User: How does this 76-residue minibinder sit on its target, a secreted protein from an unclassified Streptomyces, or possibly one domain of it?

Target: MRIKRSLGAAAVLATAVTALAVPQAEAGQAAPAPASVQAKSPTVSPSTGHAPIYNDAGLISCQVGSLCTAVWDPARGQWRVDRFEKCGTYYLSYWEGAGTYINNQTGGAVGKFIRADETSKKAPADNKSHPINWSEFWSIKPC

Starting design: QTLKELLIKAGFLEPGTIVKEGSVKGNTLYLLGEYSEDGKPYTRSAMLPISDEIKEYLESLSDEEFKEIVEEYKKQ

Backbone model:
């Protein structure tokens, strides 16, 4: 297998400079507590009607008729996989970072991943795994 | 972790699963396959973190060689 390396797709995250404050402040010199950035589990509302599946490998088993997604759950340390079968608008909370989707719907369905400014990425039902950065998207319309 | 163990963890050695594509990006192996259960078709994908050693090995393989290795692992 000649696996192509992705040049320029190095995960160059401008990681915020982490000042690891070790405050041993005396009275009257307390360093301000750093703002806590807690890992939060991604959720979706309303329910898709299917329980999410969690696994370590981002395994998606996407049945014909569905749009399926994998998003990292940093609080669990696992991938969250959702199956979207019914049309409608599903709102995403804390969906962040690189993940994947498969549109295995029938009838020429075109999924949409919708951004805060209401522009969208179209996802035709091509039955292939696609990378996606979930941080951009606020909602999903499977069809 | 061996490549075989990673493929087992990802469900890609299960009966009824056929690898269609594999690619490496960074230190992640992306897999795409087909799966059938009870006459229902599924498309499977997985994202497997891989060591530099496994990455170098996989990058030395053709697509056909990789698929042959997967089929051989299924026979074991």
């Amino acid at each position: 297998m000649r696996i192509k390396r992705s040049l320029g797709a190095a995960a160059v995250l401008a990681t915020a400079v982490t000042a690891l404050a070790v405050p041993q402040a005396e009275a009257g010199q307390a360093a301000p507590a750093p703002a806590s950035v807690q890992a939060k589990s991604p959720t979706v509302s309303p329910s898709t009607g299917h329980a999410p599946i969690y696994n370590d490998a981002g395994l998606i088993s996407c049945q014909v008729g569905s749009l399926c997604t994998a998003v990292w759950d940093p609080a669990r340390g696992q991938w969250r996989v959702d199956r979207f079968e019914k049309c409608g608008t599903y709102y995403l909370s804390y969906w962040e970072g690189a993940g994947t989707y498969i549109n295995n719907q029938t009838g020429g369905a075109v999924g949409k991943f919708i951004r805060a400014d209401e522009t969208s990425k179209k996802a035709p039902a091509d039955n292939k795994s696609h990378p996606i950065n979930w941080s951009e998207f606020w909602s999903i319309k499977p069809c | 972790q061996t490549l075989k163990e990673l493929l087992i963890k990802a469900g890609f050695l299960e009966p009824g699963t056929i690898v269609k594509e594999g690619s490496v990006k960074g230190n992640t192996l992306y897999l795409l396959g087909e799966y059938s259960e009870d006459g229902k078709p599924y498309t499977r994908s997985a994202m497997l973190p891989i060591s530099d050693e496994i990455k170098e090995y996989l990058e030395s393989l053709s697509d056909e060689e990789f698929k042959e290795i997967v089929e051989e692992y299924k026979k074991q």

Expert: The structures and binding outcomes here are all computed, not measured. The binder's third strand lies along the target, with P41, T43, S45 and M47 making backbone hydrogen bonds to target V64, C62, I60 and A57, respectively. Binder Y42 covers target S61, C62 and Q63, while binder V24, K25, E59, D63 and F66 meet the target's N-terminal segment.

User: What does A10G do in the binder's first helix?

Expert: It reduces predicted binding. Alanine grazes target A57 and L59, while glycine grazes only L59. Binder A46 also loses target L59, though new contacts appear elsewhere. Glycine's flexibility may loosen the helix.

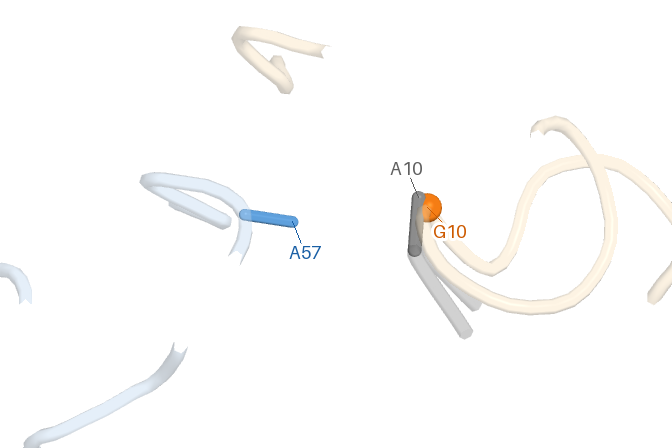
A10G near target A57, with the old side chain gray, the new one orange and target residues blue. Throughout, dashed lines are the polar contacts of just the one model drawn; a bond that most other predictions lack is treated as absent in the text.

User: How about G22K with Y42Q?

Expert: Predicted binding is greatly reduced, and the candidate has no reliable placement. Removing the ring over target S61, C62 and Q63 could be responsible, but so could adding lysine in the first strand near target M1 and I3.

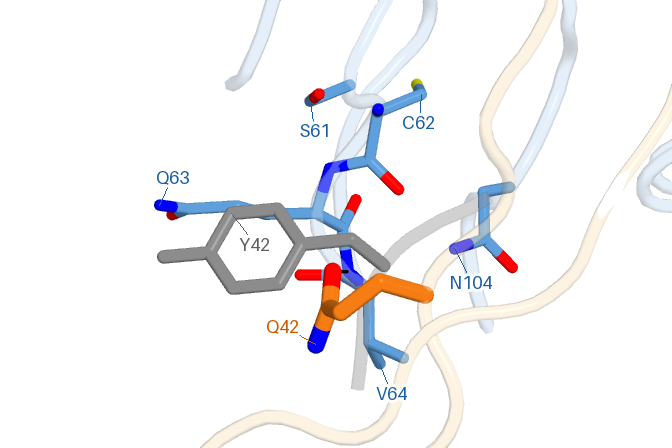
Y42Q with target S61, C62, Q63, V64 and N104.

User: And E59S in the second helix?

Expert: Predicted binding is essentially unchanged. Serine gives up glutamate's salt bridge to target R5 and its contact with I3, which suggests these contribute little. The starting design remains the parent sequence.

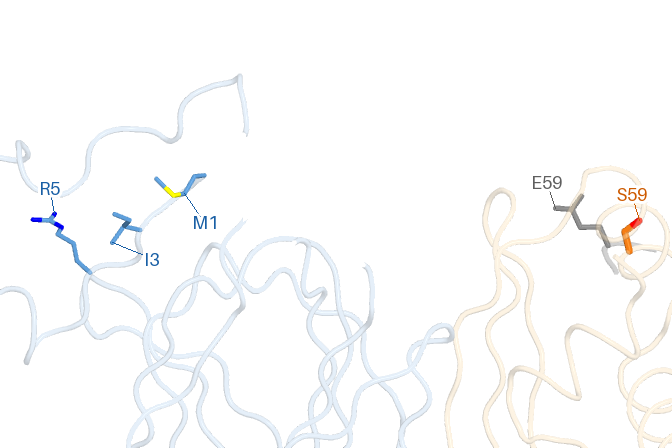
E59S with target M1, I3 and R5.

User: What follows from V24I in the first strand?

Expert: It leaves predicted binding about the same. Both branched hydrophobic side chains rest against target I3, and the extra carbon finds no new partner, so valine stays.

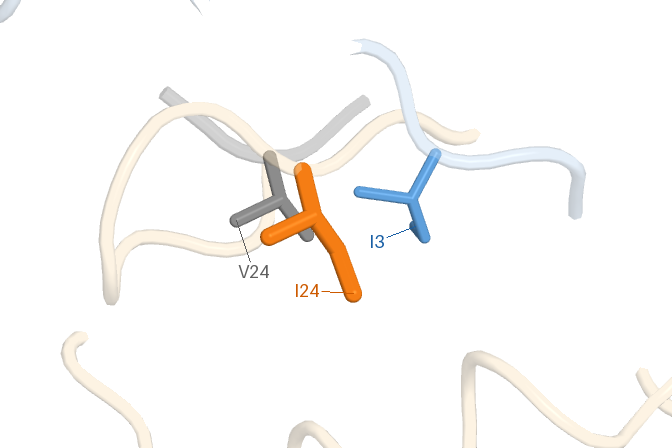
V24I beside target I3.

User: What about G11Q together with S45F?

Expert: This pair improves predicted binding. Glutamine reaches from a loop to target L59, where glycine has no stable contact. F45 keeps the backbone bond to target I60 and adds side-chain packing against I60, T100 and S129, as the binder shifts and sheds contacts at A46 and M47. Covering more nonpolar surface plausibly helps, though either substitution could supply the gain. Both enter the parent sequence.

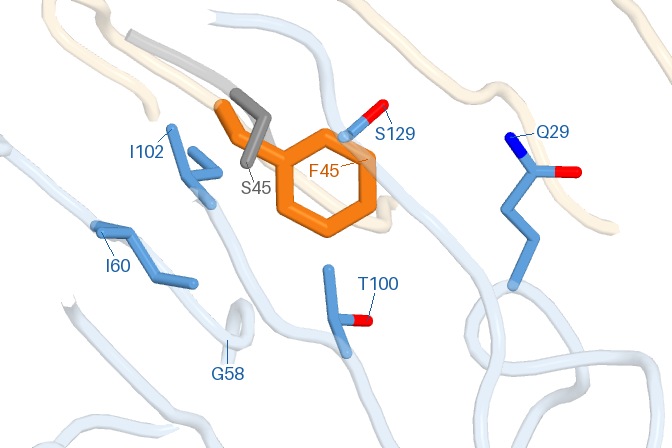
S45F near target I60, T100 and S129, with the old binder overlaid on the new pose.

User: How does K40E fare in the third strand?

Expert: Predicted binding is sharply reduced. Lysine and glutamate both just brush target Q63, although the binder repositions. The charge reversal may matter, but the contacts do not show how.

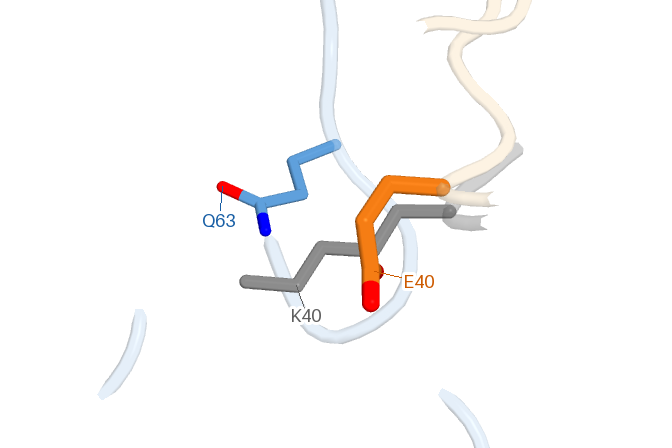
K40E beside target Q63, with the old binder overlaid on the new pose.

User: And A10P?

Expert: There is a large reduction in predicted binding. Proline skims target L59 as alanine does, but the binder moves and its Q11 loses that same residue. Lacking a backbone amide hydrogen, proline may distort the helix and the adjoining loop.

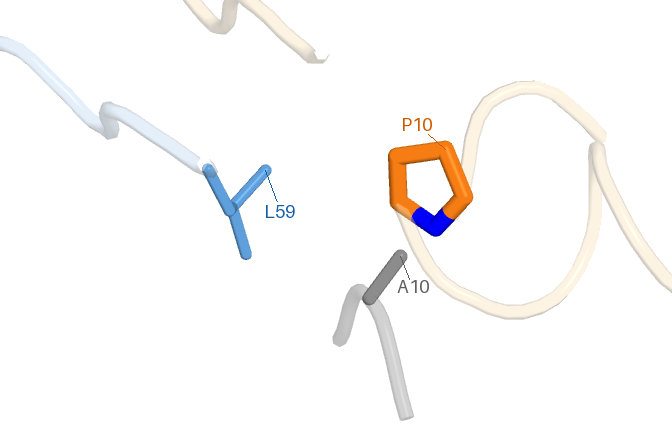
A10P beside target L59.

User: What happens with Y30F and Y42M?

Expert: Together they reduce predicted binding. Position 30, in the second strand, still touches target Q29, and methionine retains tyrosine's partners, target S61, C62 and Q63. However, binder R44 loses its hydrogen bond to S61. A flat ring at 42 may support this region better, though the two effects cannot be separated.

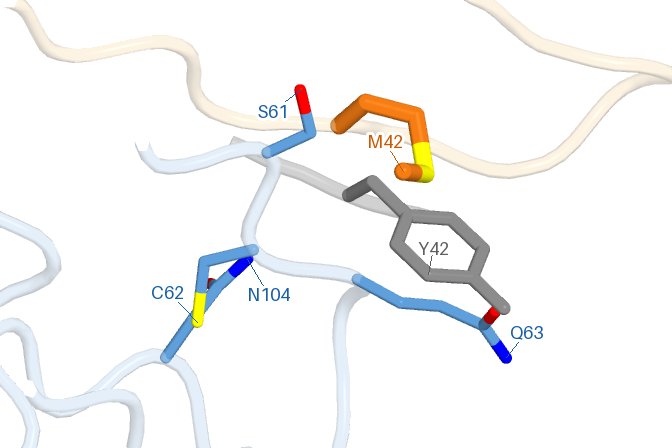
Y42M with target S61, C62, Q63 and N104.

User: What does F45T do?

Expert: It greatly reduces predicted binding, leaving no dependable model of the complex. Threonine suits strands but is probably too small to replace the ring against target I60, T100 and S129. This points to F45 as an anchor.

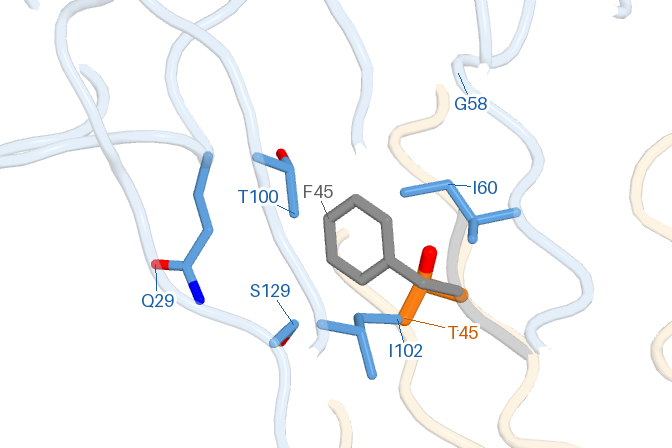
F45T near target I60, T100 and S129, with the variant overlaid on the earlier pose.

User: How about K40I?

Expert: Predicted binding is improved. Isoleucine settles against target Q63, which lysine hardly reaches. Its branched shape favors a strand and probably fits the carbon portion of that glutamine. I40 joins the parent sequence.

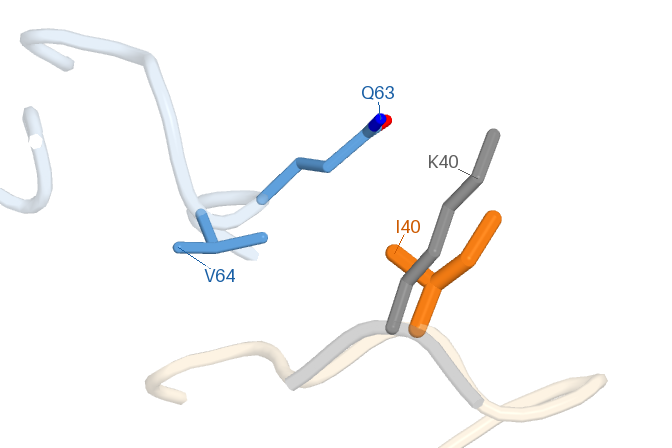
K40I with target Q63 and V64, the old binder overlaid on the new pose.

User: And T17I, in a binder loop?

Expert: This candidate improves predicted binding and becomes the parent sequence. Neither threonine nor isoleucine touches the target consistently, so the contacts leave the gain unexplained.

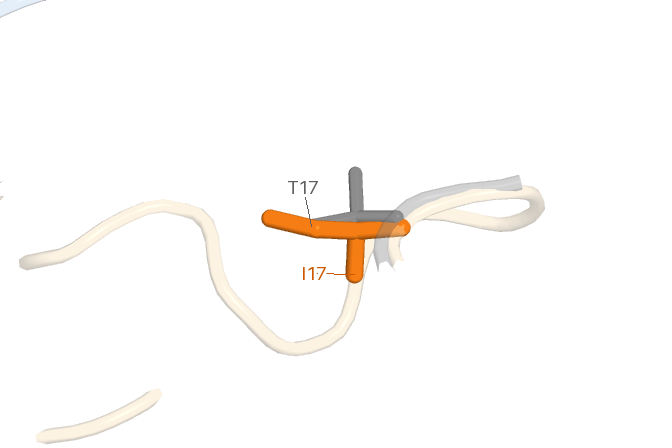
T17I, with no target residue close enough to draw.

User: What comes of combining M47Y and F66K?

Expert: Predicted binding is much reduced. Tyrosine keeps methionine's contacts, adding packing against target A57 and a hydrogen bond to W79. In the third helix, lysine loses phenylalanine's contact with target M1, and the binder shifts. Either substitution could be the cause, and the extra hydrogen bond does not rescue the pair.

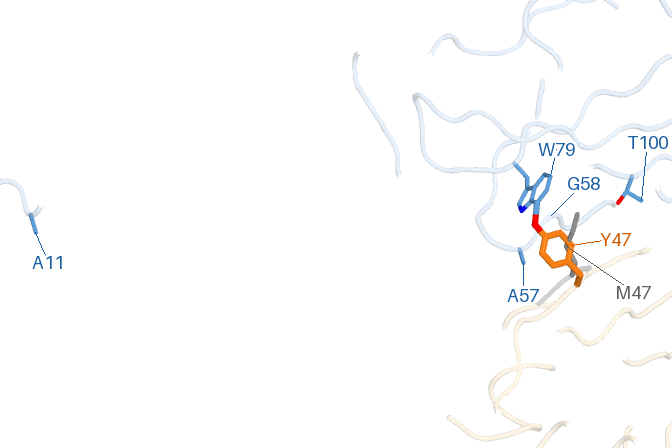
M47Y near target A57, G58, W79 and T100.

User: What about L61Q with F66W?

Expert: The result is reduced predicted binding. Loop position 61 has no lasting target contact either way, while tryptophan loses the contact with target M1 and the pose changes. The larger ring may fit poorly, or glutamine may disturb the binder's own packing.

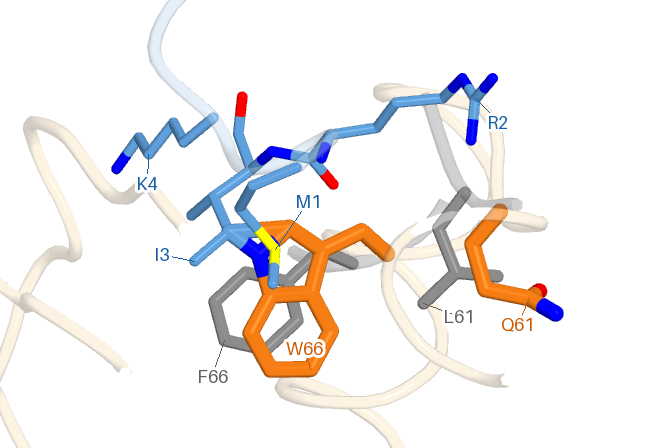
F66W and L61Q with target M1, R2, I3 and K4, the old binder overlaid on the new pose.

User: And L48Y with F66L?

Expert: They reduce predicted binding substantially. Tyrosine lies against target A57, which L48 only grazes, but L66 loses target M1 and the binder moves. Every F66 replacement shares that loss, hinting that phenylalanine matters, though each comes with a second substitution.

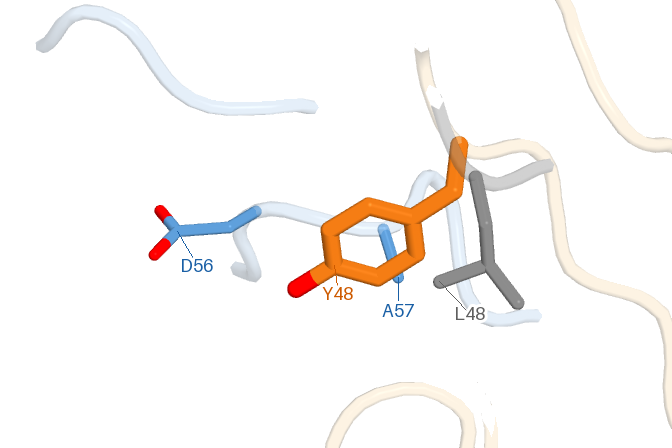
L48Y with target D56 and A57.

User: How do A10I and E64P fare together?

Expert: Predicted binding is about level, so neither is kept. In a shifted pose, isoleucine brushes target A57 as well as L59, and binder T43 gains packing against target N127. Position 64, in the third helix, has no steady partner before or after. The added contacts may be too slight to matter.

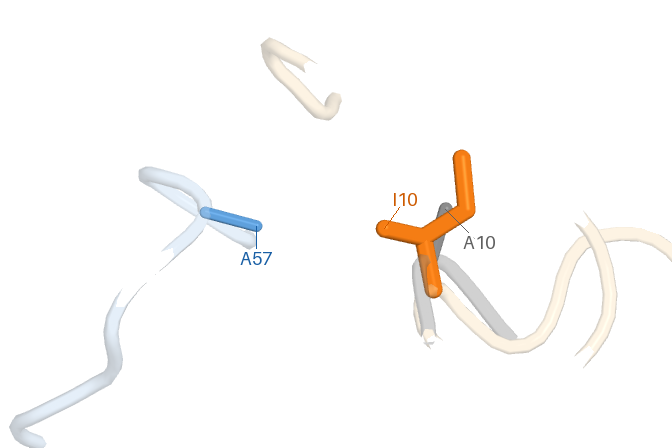
A10I beside target A57.

User: What does K9H do in the first helix?

Expert: It makes no appreciable difference to predicted binding, and lysine stays. The binder shifts, but histidine only skims target D56 and A57, much as lysine skims D56. Neither seems to grip this loop.

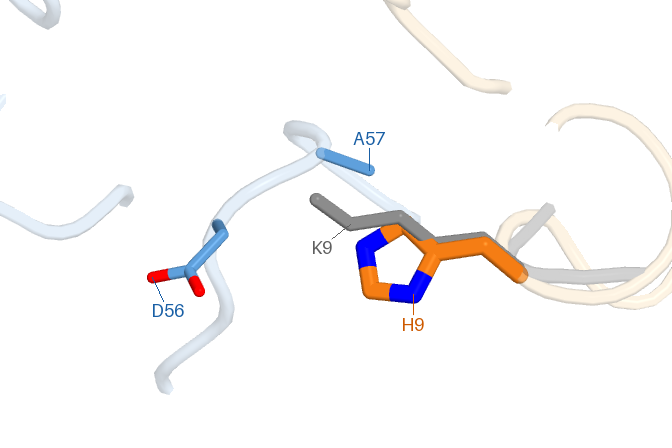
K9H with target D56 and A57, the old binder overlaid on the new pose.

User: And M47F?

Expert: Predicted binding is strongly reduced. Phenylalanine keeps the backbone bond to target A57 and the packing against G58 and W79, and contacts even appear elsewhere, so the contacts do not explain the drop. Flexible methionine may fit here better than a rigid ring, which would also agree with the candidate carrying M47Y.

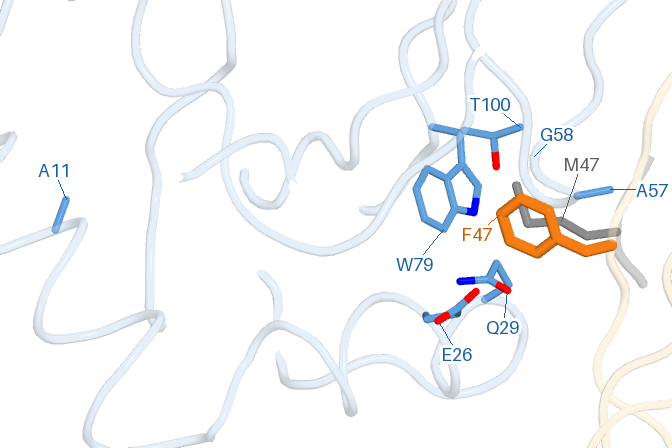
M47F near target A57, G58, W79 and T100.

User: Which design is best overall, and what does this target want from a binder?

Expert: The best carries G11Q, T17I, K40I and S45F, with a confidently modelled interface and predicted binding greatly improved over the start.

Final design: QTLKELLIKAQFLEPGIIVKEGSVKGNTLYLLGEYSEDGIPYTRFAMLPISDEIKEYLESLSDEEFKEIVEEYKKQ

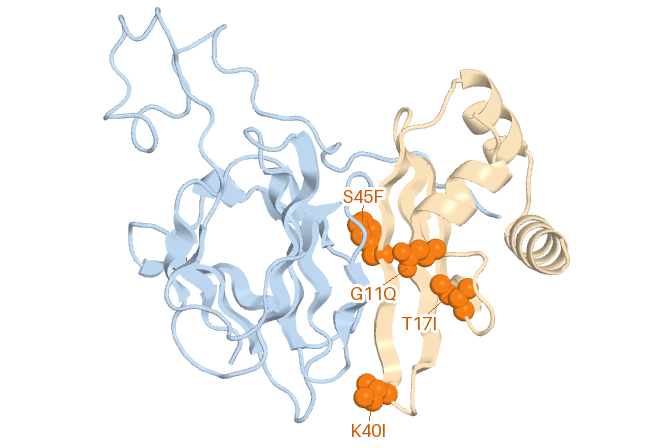
The final complex, with the target pale blue, the binder pale orange and side chains that differ from the start as orange spheres.

The predictions favor a binder strand whose positions 41, 43, 45 and 47 form backbone hydrogen bonds along target A57 to V64. On that strand they favor a branched hydrophobic residue at 40 against target Q63, an aromatic ring at 45 over target I60, T100 and S129, and flexible methionine at 47 beside target W79. Binder Q11, Y42 and F66 look worth keeping, though the evidence comes from paired substitutions, and I17 helps for no evident reason.

The predictions tolerate the changes tried at binder positions 9, 24 and 59 without rewarding them. They argue against glycine or proline at 10, glutamate at 40, a small residue such as threonine at 45, and an aromatic ring at 47.